Student: A lone tryptophan on a strand sits among otherwise helical residues at this site on a Xanthomonadaceae RelE/ParE family toxin, from a type II toxin-antitoxin system.

The target sequence is: MKPARWRPLALRDVDEAAAWYGAEGGLALELAFTKALESAVTTLMRNPAAGSSRHAVVLKLPQIRVWPLKRFPYLLFYNERATDIVIWRVLHMQRDIPAWMSAHP

The starting nanobody is: QVQLVESGGGLVQPGGSLRLSCAASGFNSFFYKMIWVRQAPGKGPEWIAYIVLDDIEFRDDSTKGRFTISRDNAKNTLYLQMTSLKPEDTALYYCARSRASSDEIEYRGPGTQVTVSS

This is the structural model for those sequences.
Amino acid sequence: MKPARWRPLALRDVDEAAAWYGAEGGLALELAFTKALESAVTTLMRNPAAGSSRHAVVLKLPQIRVWPLKRFPYLLFYNERATDIVIWRVLHMQRDIPAWMSAHP
Amino acid sequence: QVQLVESGGGLVQPGGSLRLSCAASGFNSFFYKMIWVRQAPGKGPEWIAYIVLDDIEFRDDSTKGRFTISRDNAKNTLYLQMTSLKPEDTALYYCARSRASSDEIEYRGPGTQVTVSS
């Protein structure tokens, strides 16, 4: 099991998404979102290779894998390192994901 | 409803130890910045340390090395282990929550009193 490390932009992504769900559906929906995120991160800490690498070529980021959150339209972008996983972004599926990812050389 | 409830304060002699707890409910504390703050009589609030995800930062050099911050994610509970206590550590100790990337306190608990006296 590899621990997760979070990039600053990923923390901002979480803050923005959690705040948005809190405003739309109150504390219960905000809690549900963060529980879905925790479950996803726990799964990846146990099995870092589980995420799809299909976005790596399009984004020119060969190490990037993608994992969807259950019941929320969000994707978790991460890579595996020797001793940990690094969470890059937590992004809404319908947003401009290719433009955001292409800004990360 | 978001709640933060501290416990573990009390009267202790100089050189003694205490462990404070902060039970969080209504939110998943792992994704927020969880902060220990103290406020002595007649002084402003002082950030001691915080934890966000698995990262810890001390804001008060006088407590670094004597105090340890930790979190039990299964219990949604934040801890402050205090050792080598001094009279100047006498204060109301409370925990607070901010967004992971912000220093603006959103919620705080009522606090637990720590008194270090002979």

How do they meet?

Tutor: The structures and the direction of every binding change are computed, with no measurement to confirm them. Numbering runs sequentially along each chain, without an antibody scheme.

In the binder's CDR1, Phe31 lies against target Trp6, Val14, Thr34, Leu37 and Glu38, while Asn28 and Tyr32 hydrogen-bond to target Glu38 and Glu30, respectively. CDR2 sets Leu53 against target Trp6 and Leu11, CDR3 gathers around target Asp15, and framework Val2 touches target Leu27.

Student: What happens with the binder replacements F31L+A100V?

Tutor: They are predicted to impair binding. Leucine removes the aromatic ring beside target Trp6. Valine enlarges CDR3's Ala100, which touches target Leu11 and hydrogen-bonds through its backbone to target Asp15. The design has no reliable pose, and neither replacement can be singled out.

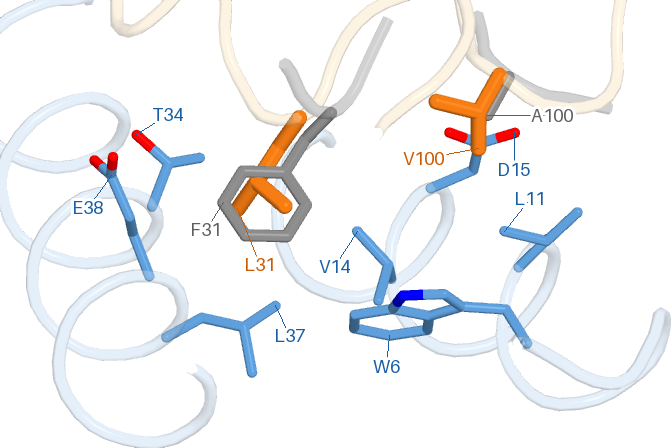
F31L+A100V near target Trp6, Leu11 and Asp15, with old side chains gray, new ones orange and target residues blue. In every panel, a dashed line is a polar contact in that particular model; a bond that most other predictions lack is treated as absent in the text.

Student: What about F31W+Y32N?

Tutor: Predicted affinity decreases from the start. Tryptophan needs more room than binder Phe31, and asparagine may be too short to inherit Tyr32's hydrogen bond to target Glu30. Both are inferences, because the new placement is uncertain.

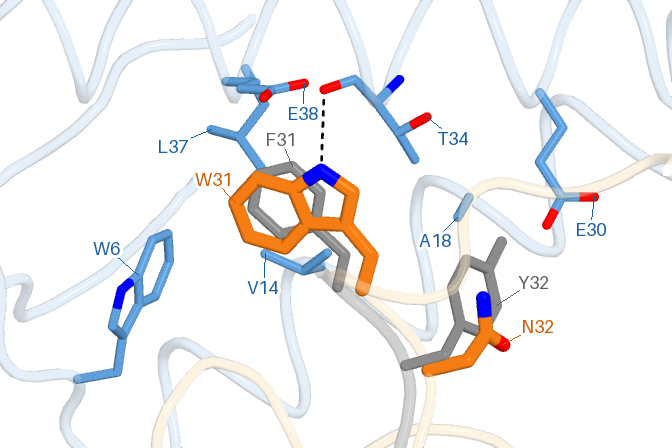
F31W+Y32N with target Trp6, Val14, Glu30 and Thr34.

Student: And R97Y+A100G, in CDR3?

Tutor: This pair is predicted to impair binding. Binder Arg97 only grazes target Glu30, but tyrosine removes a positive charge near that acid. Glycine takes away Ala100's methyl group beside target Leu11 and may loosen the loop. No dependable pose shows which matters.

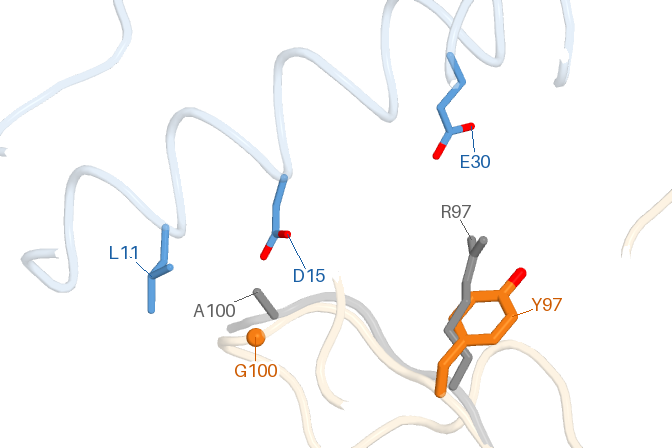
R97Y+A100G laid onto the earlier pose, with target Leu11, Asp15 and Glu30.

Student: How does F31Q+R99K fare?

Tutor: Its predicted affinity decreases. Glutamine brings a polar amide to a largely hydrophobic patch. In CDR3, Arg99 lies along target Asp15 and Ala19 and forms a salt bridge with Glu30; lysine keeps the charge with less reach. The new contacts are unresolved.

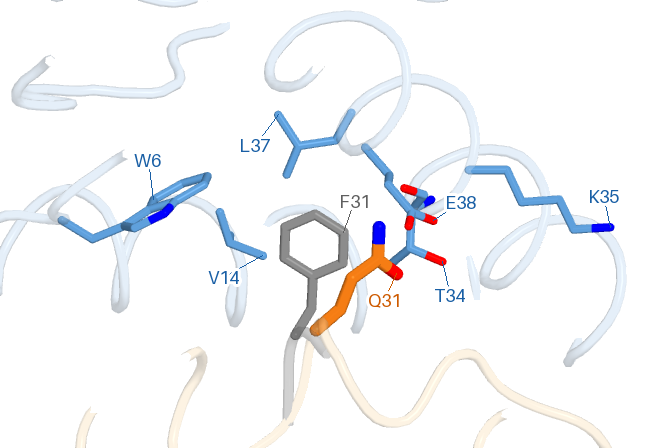
F31Q laid onto the earlier pose, with target Trp6, Val14, Thr34 and Leu37.

Student: What does F31Y+L53Y do?

Tutor: The two tyrosines are predicted to impair binding. Both original binder residues rest on target Trp6, so added bulk and hydroxyl groups might crowd that surface, though the modelled arrangement is too uncertain to tell.

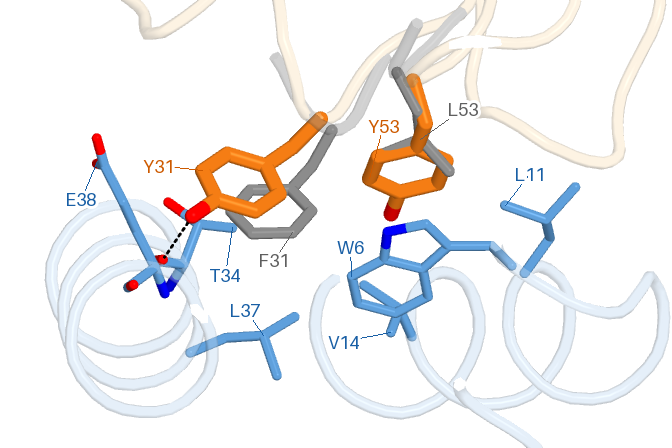
F31Y+L53Y with target Trp6, Leu11, Val14 and Leu37.

Student: And Y32H+S101N?

Tutor: Predicted affinity decreases, leaving the start as the running best. Histidine may fall short of target Glu30, which Tyr32 reaches. CDR3's Ser101 hydrogen-bonds to target Asp15 through both backbone and side chain, a geometry asparagine could disturb. There is no trustworthy pose to check either idea.

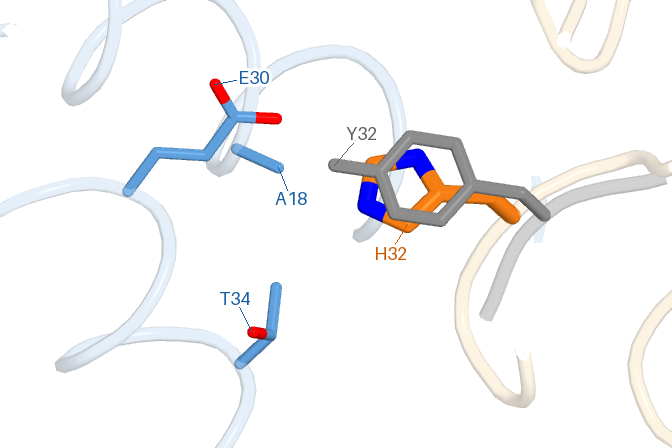
Y32H with target Ala18, Glu30 and Thr34.

Student: What about S29F, in CDR1?

Tutor: It is predicted to improve binding and becomes the running best. Neither serine nor phenylalanine here keeps a steady contact with the target, but neighbouring binder Asn28 gains packing against target Thr34. The effect may therefore be indirect, through the loop's shape.

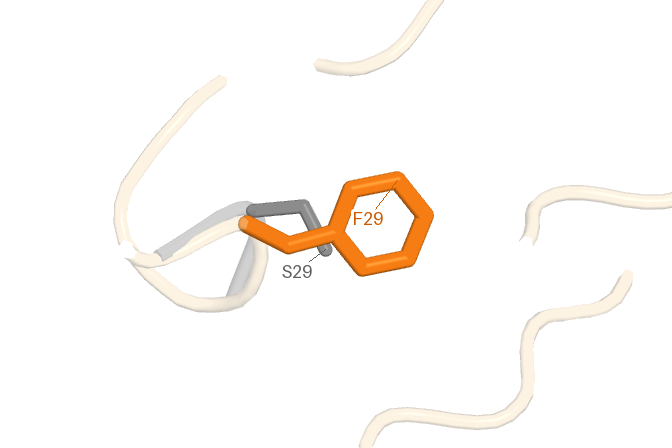
S29F, with no target residue close enough to be drawn.

Student: With Phe29 carried forward, what does F31L do?

Tutor: Predicted affinity decreases. The leucine retains target Thr34 but loses Trp6, Val14, Leu37 and Glu38, suggesting that it cannot cover the patch as the flat ring does. Binder Phe30 and Ser101 pick up target Glu38 and Leu11, respectively, while binder Val2 leaves target Leu27 and Arg99 leaves target Ala19.

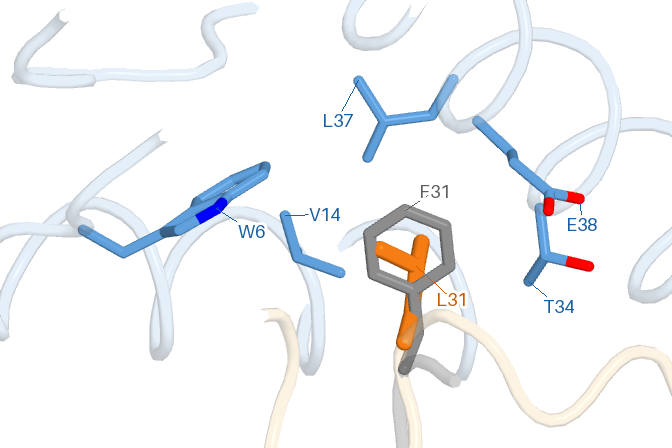
F31L with target Trp6, Val14, Thr34, Leu37 and Glu38.

Student: How about N28D+A100V?

Tutor: That design is predicted to impair binding severely. Binder Asn28 hydrogen-bonds to target Glu38 and the backbone of target Thr34. Aspartate lacks the amide donor and would put a negative charge beside an acid. That is a plausible cause, but the pose is unreliable and valine's share is unknown.

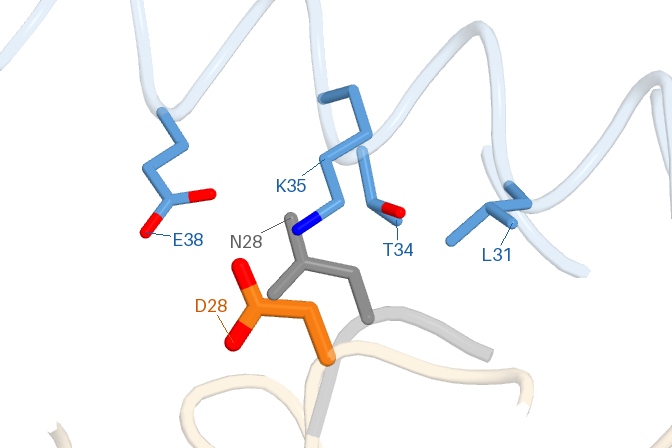
N28D with target Leu31, Thr34, Lys35 and Glu38.

Student: And F31L+F58N?

Tutor: Predicted affinity is about unchanged, so the S29F design stays. The pose shifts, with the new leucine touching target Ala18 and Thr34. Binder Asn28 trades its hydrogen bond to target Glu38 for one to Thr34 and meets target Leu31, while binder Phe30 reaches Glu38. The binder's Val2 contact and Tyr32 hydrogen bond disappear. Position 58, in CDR2, has no steady contact either way, so why this pair fares better than F31L alone is unclear.

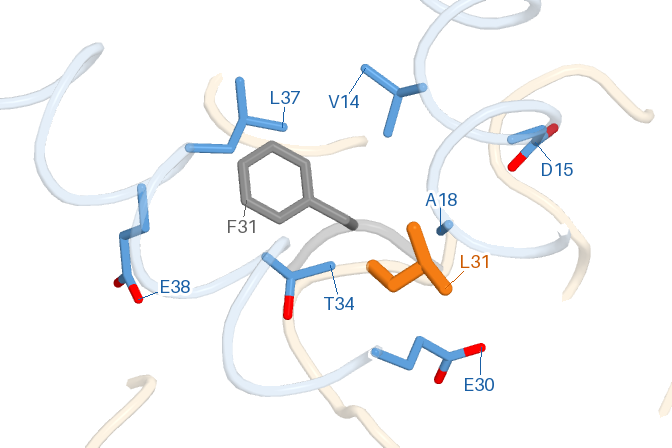
F31L with target Val14, Ala18, Thr34 and Leu37.

Student: What comes of R99T+S101R?

Tutor: A large decrease in predicted affinity. Threonine cannot reproduce Arg99's salt bridge to target Glu30, and arginine at 101 replaces a small hydrogen-bonding partner of target Asp15 with a bulky one. No pose is dependable, but keeping the loop's net charge appears insufficient.

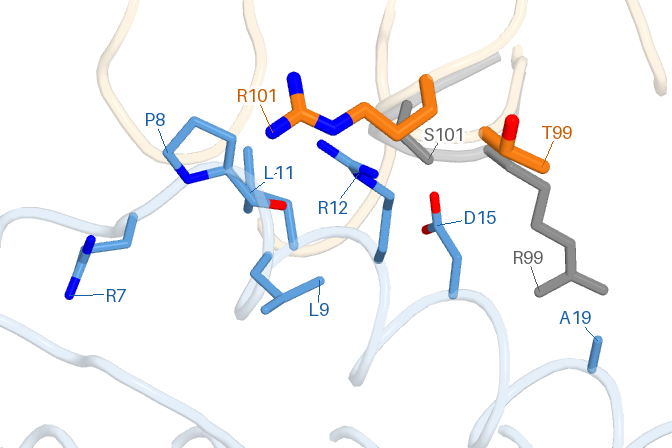
R99T+S101R laid onto the earlier pose, with target Leu11, Arg12, Asp15 and Ala19.

Student: What about D54G+S101P?

Tutor: It is predicted to impair binding greatly. CDR2's Asp54 merely brushes target Ala4, whereas proline lacks both the backbone NH and the hydroxyl that Ser101 can offer target Asp15. This makes proline the likelier cause, though it is not isolated and the new contacts are uncertain.

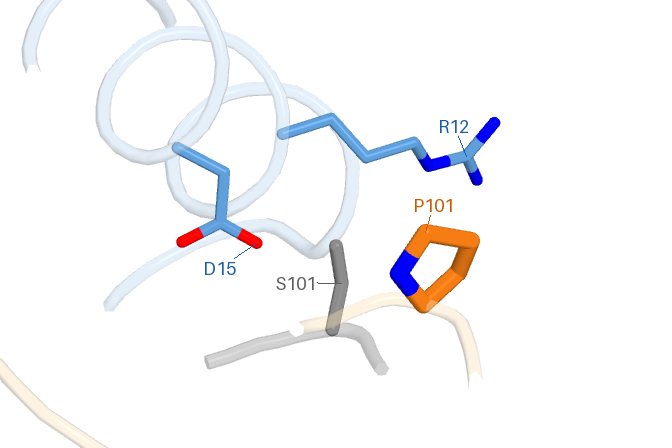
S101P laid onto the earlier pose, with target Arg12 and Asp15.

Student: And R99K by itself?

Tutor: Predicted affinity decreases sharply, and the binder cannot be placed with confidence. Since lysine is also positive, the inference is that arginine's length and broad guanidinium group let it lie across target Asp15 and Ala19 while pairing with Glu30.

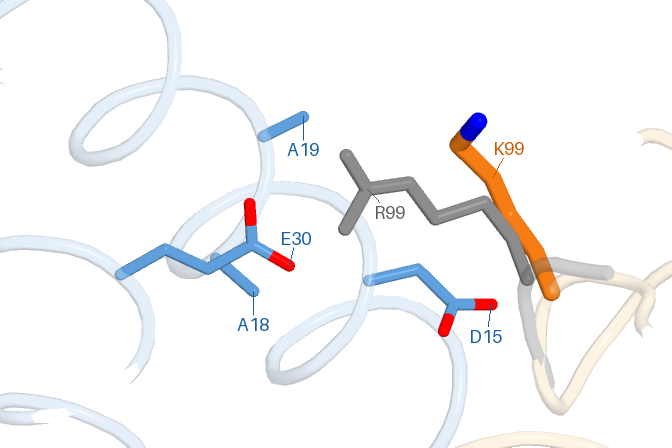
R99K with target Asp15, Ala18, Ala19 and Glu30.

Student: What does R99W do there?

Tutor: It too is predicted to impair binding severely. Tryptophan offers a flat surface but no charge for target Glu30. Although its pose is unresolved, the two single replacements suggest that this position needs arginine's shape and charge together.

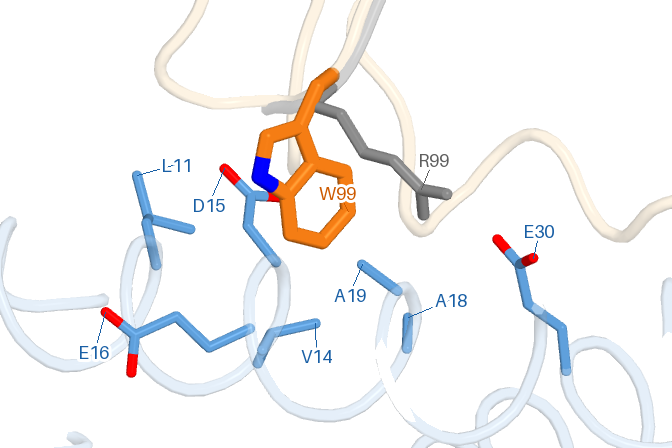
R99W laid onto the earlier pose, with target Asp15, Ala18, Ala19 and Glu30.

Student: How does F29S+L53G fare?

Tutor: Predicted affinity increases greatly, making this the running best. Glycine gives up Leu53's packing on target Trp6 and only skims Leu11, but binder Phe30 now settles against both. Binder Arg97 gains a salt bridge to target Glu30, while Asn28's packing on target Thr34 and Ser101's backbone bond to target Asp15 are lost.

Position 29, still without steady contact, is serine again, so L53G alone separates this design from the start. Removing the leucine probably makes room for Phe30.

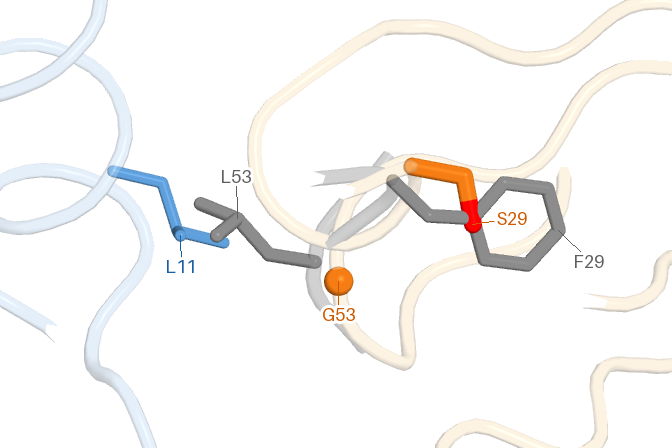
F29S+L53G with target Leu11, the old binder laid onto the new pose.

Student: Building on Gly53, what about S101H+Y107M?

Tutor: The pair is predicted to impair binding greatly. Histidine packs against target Arg12 and Asp15, keeps a side-chain hydrogen bond to Asp15 and adds a backbone one. Binder Arg99 also gains a salt bridge to that aspartate. However, methionine loses the faint touch of CDR3's Tyr107 on target Leu27, and binder Arg97 loses its bridge to target Glu30. That bridge may matter, but the contacts do not clearly explain so large a drop.

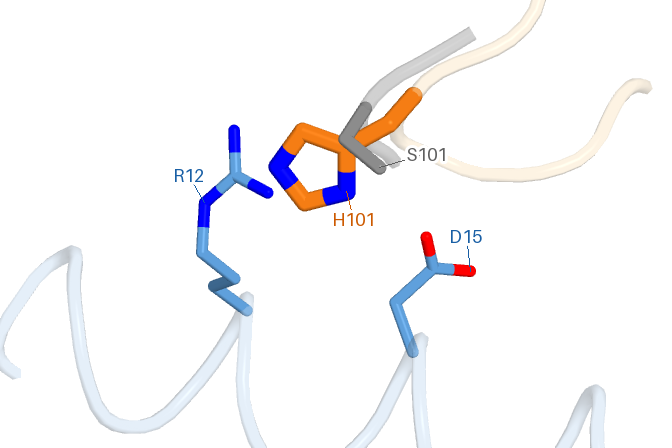
S101H with target Arg12 and Asp15.

Student: And I56V+A100V?

Tutor: This design is predicted to improve binding greatly and becomes the running best. Val100 keeps alanine's packing and backbone hydrogen bond with target Asp15, and binder Ser101 regains its backbone bond there. CDR2 position 56 has no steady contact before or after. A branched valine might steady CDR3, but neither replacement is isolated, and A100V also appears in earlier pairs with decreased predicted affinity.

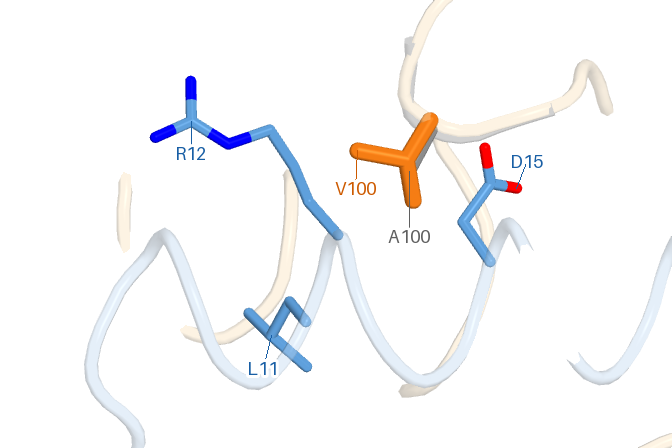
A100V with target Leu11, Arg12 and Asp15.

Student: With both valines kept, what does N28Y do?

Tutor: Predicted affinity stays about level, and the replacement is not kept. Binder Asn28 by now only grazes target Glu38, while tyrosine spreads over target Leu31, Thr34, Lys35 and Glu38. The wider contact brings no evident benefit.

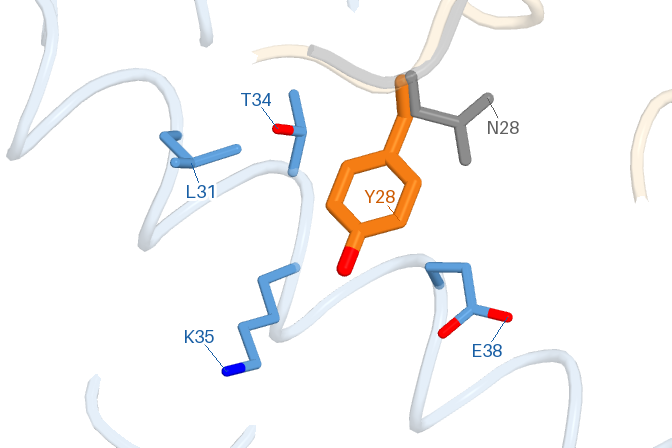
N28Y with target Leu31, Thr34, Lys35 and Glu38.

Student: What about F31L+G53L?

Tutor: Predicted affinity decreases steeply. The binder loses the ring covering target Trp6, Val14, Thr34 and Leu37, and regains the leucine near target Leu11 that may obstruct its own Phe30. Both ideas fit earlier designs, though no reliable pose confirms them.

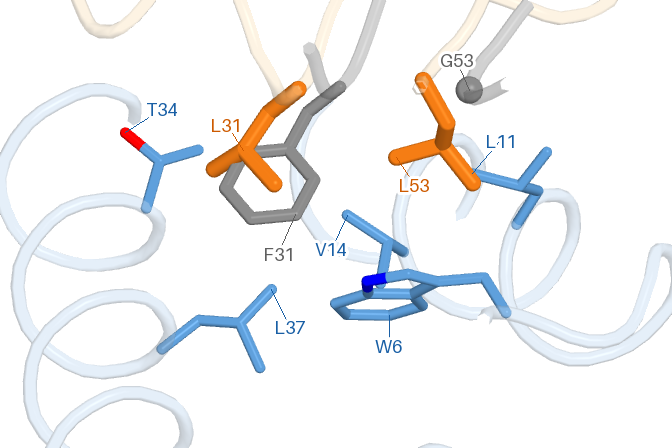
F31L+G53L with target Trp6, Leu11, Val14, Thr34 and Leu37.

Student: Which design is best overall?

Tutor: The one carrying L53G+I56V+A100V, with a confidently modelled interface and predicted affinity far above the start.

Its sequence is: QVQLVESGGGLVQPGGSLRLSCAASGFNSFFYKMIWVRQAPGKGPEWIAYIVGDDVEFRDDSTKGRFTISRDNAKNTLYLQMTSLKPEDTALYYCARSRVSSDEIEYRGPGTQVTVSS

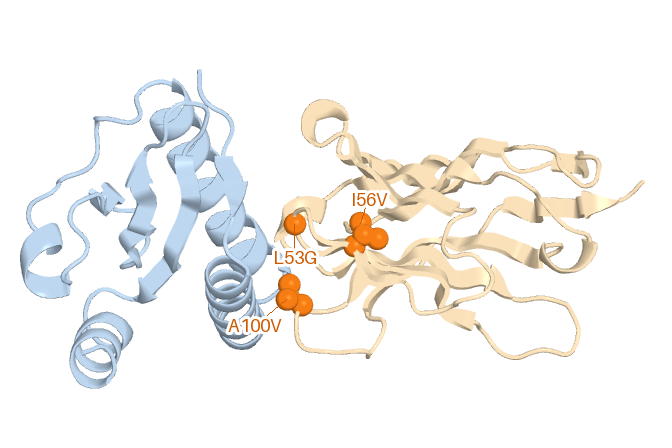
The final complex, with the target pale blue, the binder pale orange and side chains that differ from the start as orange spheres.

Student: So what does this target want from a binder?

Tutor: The predictions favor aromatic cover around target Trp6: binder Phe31 extending to target Val14, Thr34 and Leu37, and binder Phe30 to target Leu11, with glycine at 53 apparently leaving room. At target Glu30, they favor salt bridges from binder Arg97 and Arg99 and a hydrogen bond from Tyr32. At target Asp15, they favor backbone hydrogen bonds from compact residues at binder positions 100 and 101, with Val100 supported only alongside Val56.

They argue against replacing binder Arg99, even with lysine, or giving up Phe31. More tentatively, since the evidence comes from pairs, they disfavor an acid at binder position 28 and proline or bulky residues at 101.